Mutations in a helical minibinder directed at a bacterial RidA protein

The surface that the binder covers on its target, a bacterial RidA family protein, is made of helices and neighbouring loops, together with segments near both ends of the chain. Charged side chains lie among prolines, small nonpolar residues and accessible backbone groups. The binder, a 76-residue miniprotein, meets this surface with its N-terminus and its first two helices.

Target sequence: MTIEGPRSILVSGAPRPIGAYSQAVVTAPGARLVFTAGQIGLDPKTGEVVPGGVGEETGQALRNVAAVLAGASLSLADVVKATVFLADMGDFQAMNEVYGRHFPESPPARSTIAAAGLPRGARVEIEVVAAAPGA

Starting binder sequence: SREYYRKKYEKALAYYEKFLKEYKAERAKDPNSAKARLLLDVLLERIVTIAKRLSYFLDDEEKRRAIVASLAEQVA

All structures and effects on binding described here are computed predictions, not measurements. Each mutant is made from, and compared with, the working design, the most favorable binder up to that point.

With S1A+L38Y, predicted binding weakens sharply. In the starting design, the backbone of binder S1 hydrogen bonds to target E4, and L38 in binder helix 2 rests against target V98. The mutant cannot be placed reliably on the target, so its contacts offer no explanation, and neither mutation can be blamed alone.

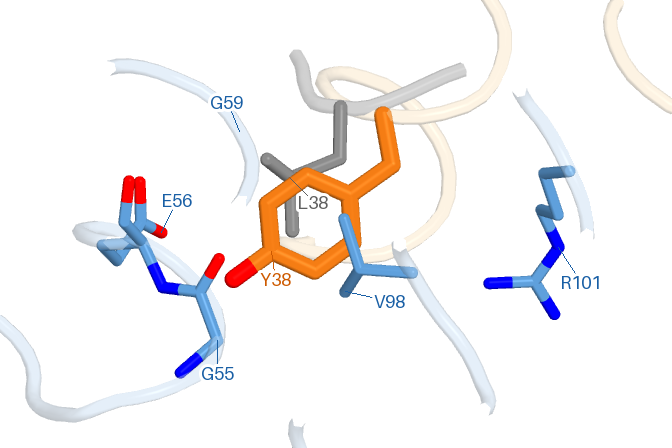
L38Y, with the old side chain in gray, the new one in orange, and target G55, E56, G59, V98 and R101 in blue. Only one of the repeated predictions is pictured each time, with dashes for its possible hydrogen bonds; the discussion ignores those that don't recur across predictions.

The predicted affinity conferred by K11H trails that of the working design. K11, in binder helix 1, lies against target E105, whereas histidine only grazes it, and binder Y4 also loses contact with target E4. A shorter, mostly neutral side chain is probably a poorer partner for glutamate than lysine is.

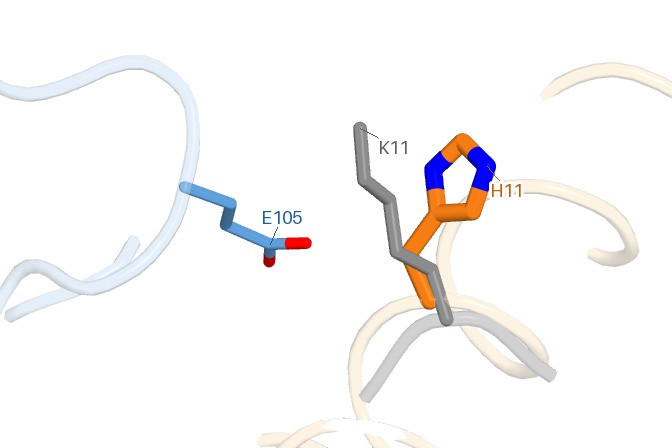
K11H beside target E105.

In the modelled complex, the Y5Q mutant binds far less favorably than the working design. Y5, in binder helix 1, hydrogen bonds to the backbone of target E4. Glutamine can also form hydrogen bonds, yet no dependable arrangement of the complex emerges, which hints that the reach or bulk of the aromatic ring matters.

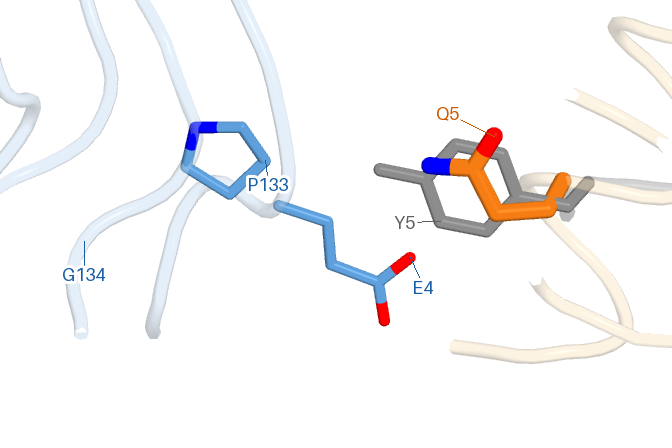
Y5Q with target E4, P133 and G134.

With Y5K+K8R, binding is predicted to weaken. Binder position 5 gives up its hydrogen bond to the target E4 backbone, and position 8, a turn along helix 1, loses its marginal contact with target E105. Neither new side chain settles on the target, while target R101 exchanges contact with binder F19 for L38. Loss of the ring may again contribute, although the two mutations are not separated.

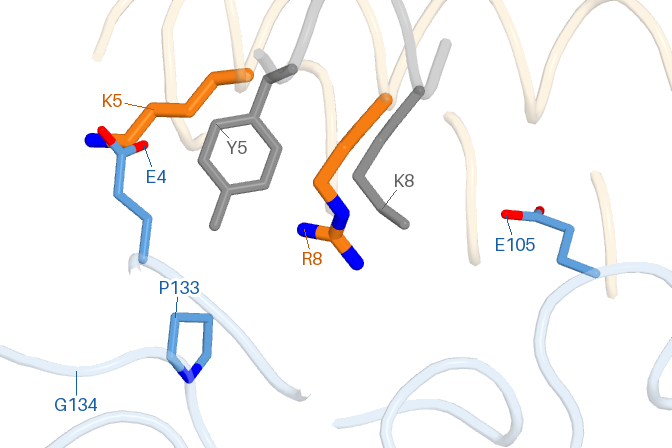
Y5K+K8R with target E4, E105, P133 and G134.

The computed affinity conferred by K52L exceeds that of the working design. K52, in binder helix 2, forms a salt bridge with target D78 and a hydrogen bond to the target S73 backbone. Leucine instead lies along target S73, L74 and S75. Binder T49 gains a hydrogen bond to target S75, and binder L38 replaces F19 against target R101. Close nonpolar contact appears to suit this loop better than polar interactions that compete with water. K52L is carried forward.

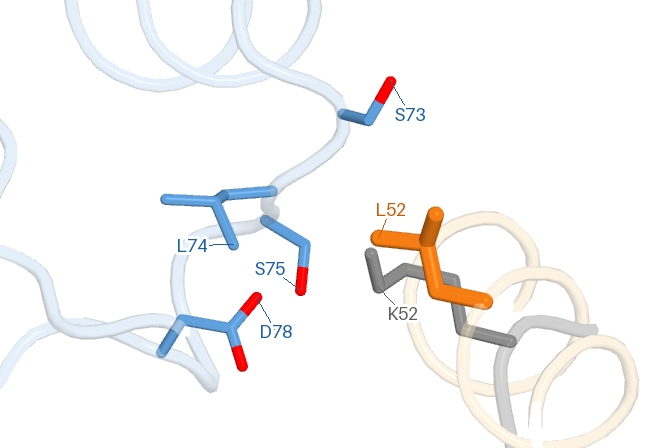
K52L with target S73, L74, S75 and D78.

Modelled with the target, the S1Y mutant binds much less favorably than the working design. Binder S1 now hydrogen bonds to target E4 through both backbone and side chain. Tyrosine abandons these bonds and leans on target P133, apparently a poor substitute for a small polar anchor at the N-terminus.

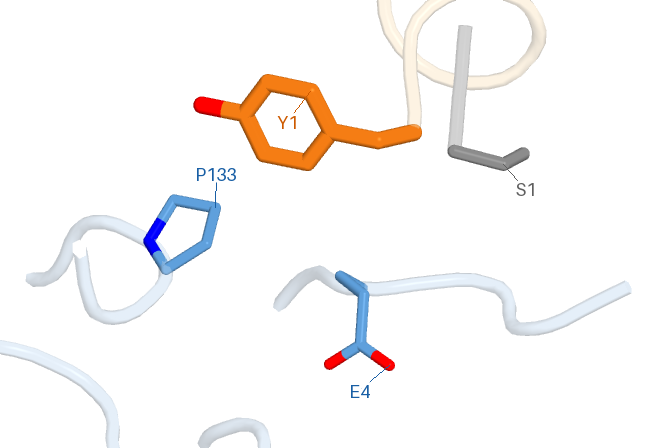
S1Y with target E4 and P133.

With Y5W+R53Y, predicted binding improves. Binder Y5, which by this stage rests on target P133, becomes a tryptophan against target A132. In helix 2, binder position 53 trades a salt bridge with target E105 for hydrogen bonds to target S75 and D78 and close contact with A77 and D78. Binder K8 gains a salt bridge to target D78 and a hydrogen bond to the A77 backbone, and binder Y4 reaches target P133. These gains seem to outweigh the lost hydrogen bonds from binder Y15 and E45 to the target backbone and the lost contact of binder T49 with target A77. Both mutations are kept, and their separate contributions are unknown.

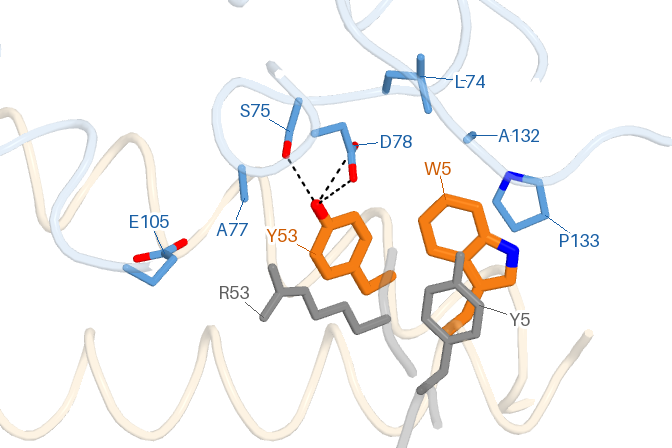
Y5W+R53Y with target L74, S75, A77, D78, E105, A132 and P133.

The affinity expected from K8I+F19Y falls far below that of the working design. Isoleucine cannot reproduce the polar bonds from binder K8 to target D78 and the A77 backbone, and tyrosine adds a hydroxyl to the helix 1 ring that meets target P104. Losing the lysine is a plausible cause, but the paired mutations and an uncertain modelled complex leave this unresolved.

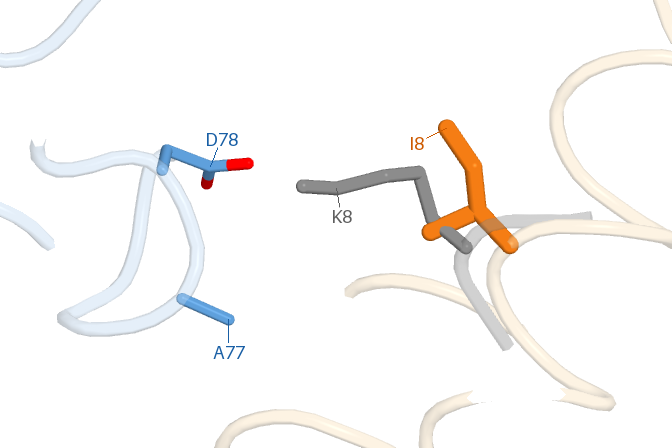
K8I with target A77 and D78, the mutant superimposed on the earlier design's pose.

In the computed complex, the Y15Q+Y56D mutant binds less favorably than the working design. Y15, in binder helix 1, covers target P104 and E105, which glutamine scarcely reaches. Y56, in binder helix 2, hydrogen bonds to the target S73 backbone, whereas aspartate finds no lasting partner. Binder W5 gains target P133, but binder L52 and Y53 lose target L74 and A77, respectively. Either shortened side chain could account for the decline.

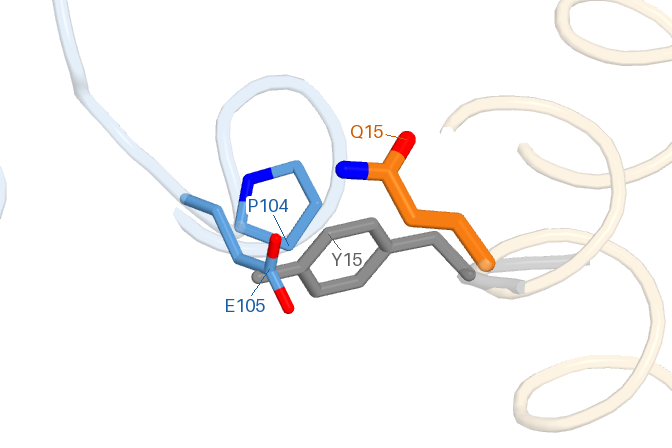
Y15Q with target P104 and E105.

With E45D, modelled binding weakens greatly. Both acids touch target L76 from binder helix 2, so the local contact does not explain the result. Farther away, binder S1 loses its side-chain hydrogen bond to target E4, and binder Y4 leaves target E4 and P133 for the P6 backbone, while binder W5 and Y15 gain contacts. The shorter side chain may alter how the whole binder sits.

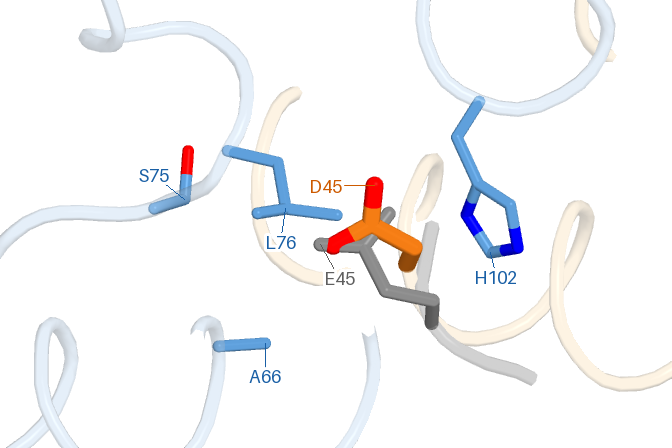
E45D with target A66, S75, L76 and H102.

The predicted affinity conferred by Y15H roughly equals that of the working design. Where the binder's tyrosine lies over target P104 and E105, histidine meets target H102 and P104 and hydrogen bonds to the R101 backbone. Binder W5 also gains target P133. A different polar ring seems an adequate substitute, but Y15 is retained.

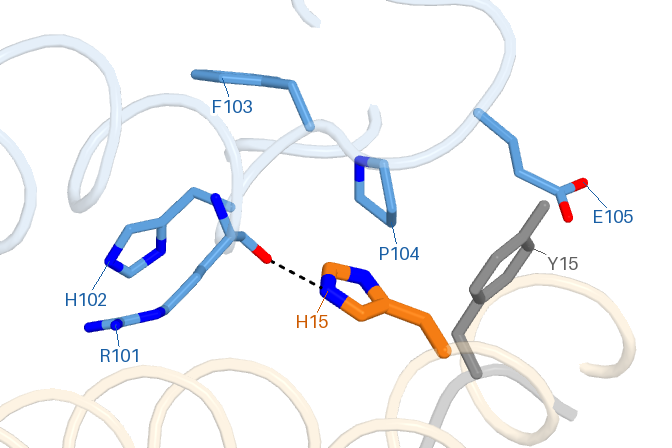
Y15H with target R101, H102, F103, P104 and E105.

In the predicted complex, the F19V mutant binds more favorably than the working design. Binder F19 rests on target P104, whereas valine only brushes target R101, so the benefit is probably indirect. Binder K35 is no longer close to target R101, which may relieve repulsion between their positive charges, and binder W5 gains contact with target P133. F19V joins the working design.

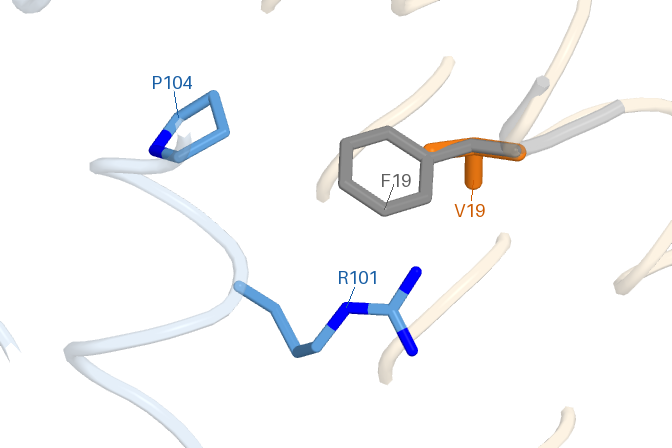
F19V with target R101 and P104.

With R46T, binding is expected to weaken. R46 reaches from binder helix 2 to hydrogen bond with the backbone of target H102, and threonine, presumably too short, keeps no regular contact. Binder K35 also returns to the vicinity of target R101.

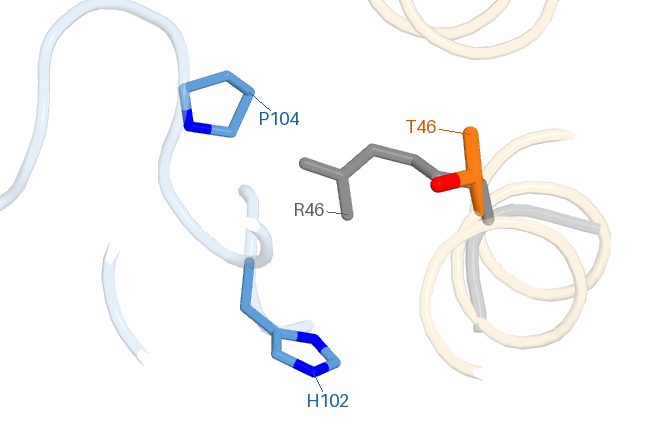
R46T with target H102 and P104.

The computed affinity of S1D+Y53W lags far behind that of the working design. Aspartate at binder position 1 loses the hydrogen bonds to target E4, perhaps through charge repulsion, and only skims target T2 and I3. Tryptophan at binder position 53 keeps contact with target A77 but lacks tyrosine's hydroxyl and its bonds to target S75 and D78. Binder Y4 and W5 also change partners, to target P6 and I3. Polar interactions disappear at both mutated sites, so the cost cannot be assigned to one.

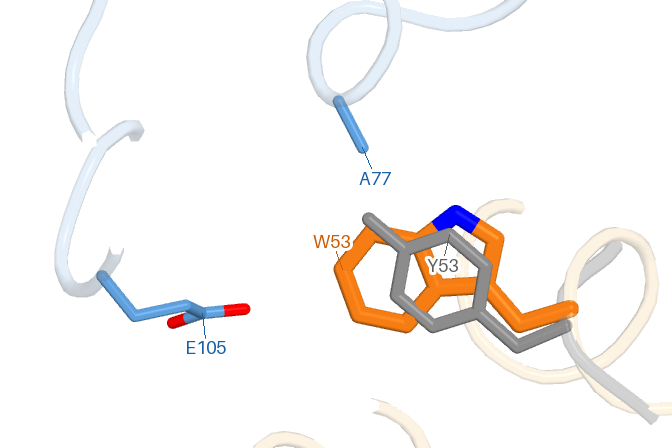
Y53W with target A77 and E105, the old binder superimposed on the new pose.

Modelled in complex, the V19P mutant binds far less favorably than the working design. Proline loses only valine's faint contact with target R101, but binder Y15 and R46 lose their hydrogen bonds to the backbone of target R101 and H102. Binder K35 again approaches target R101, and new contacts from binder Y15 and L39 evidently do not compensate. Proline lacks the amide hydrogen that a helix uses and probably distorts helix 1.

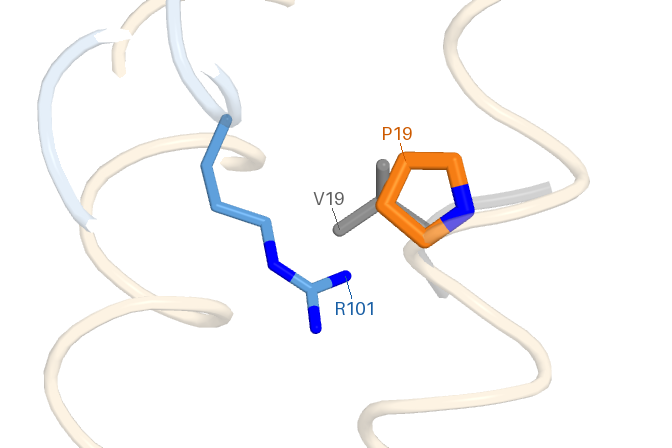
V19P beside target R101.

With Y4N, predicted binding drops steeply. Y4, in binder helix 1, lies against target E4, G5 and P133, whereas asparagine holds none of them. The binder shifts, its S1 releases target E4, and its W5 moves from target A132 to I3 and G5. The tyrosine ring appears to help position the binder across the two ends of the target chain.

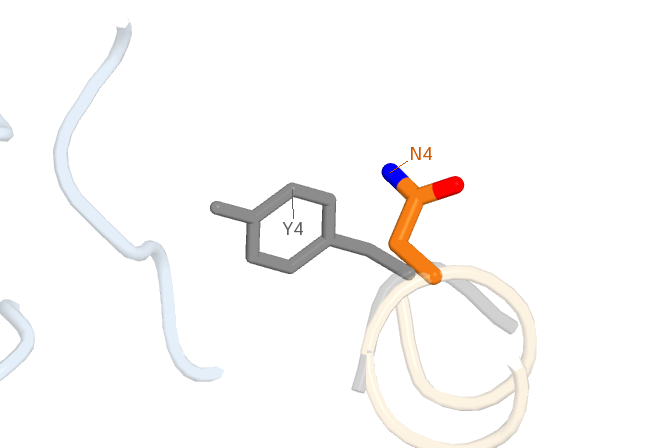
Y4N, with the old binder superimposed on the new pose and no target residue near enough to draw.

The best design overall carries Y5W+F19V+K52L+R53Y. It is predicted to bind far more favorably than the starting design, and its interface is modelled with confidence.

Final binder sequence: SREYWRKKYEKALAYYEKVLKEYKAERAKDPNSAKARLLLDVLLERIVTIALYLSYFLDDEEKRRAIVASLAEQVA

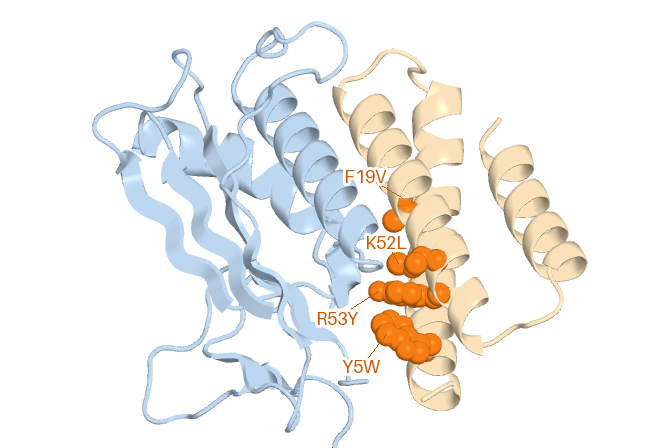
The final complex, with the target in pale blue, the binder in pale orange and the side chains of Y5W+F19V+K52L+R53Y as orange spheres.

The predictions favor a binder that engages three neighbouring regions of this target. At the target's chain ends, around E4, G5, A132 and P133, they favor a small hydrogen-bonding serine at binder position 1 and aromatic rings at positions 4 and 5. Along target S73 to D78, they favor nonpolar leucine at binder position 52 and glutamate over the shorter aspartate at 45. Paired mutations give less direct support for lysine at binder position 8 and hydrogen-bonding tyrosines at 53 and 56. Around target R101 to P104, the preference is for a polar ring at binder position 15, a compact valine at 19 and a long hydrogen-bond donor at 46. Salt bridges from binder E22, R37 and D41 to target R101, E56 and R63, respectively, and nonpolar contacts from binder L38 and V42 extend the interface, though none is tested in isolation.

The predictions argue against bulk at the binder's N-terminus, replacing its interface rings with flexible or small polar side chains, shortening residues that must reach the target, and placing proline in helix 1. More tentatively, they favor keeping the binder's positive charges away from target R101.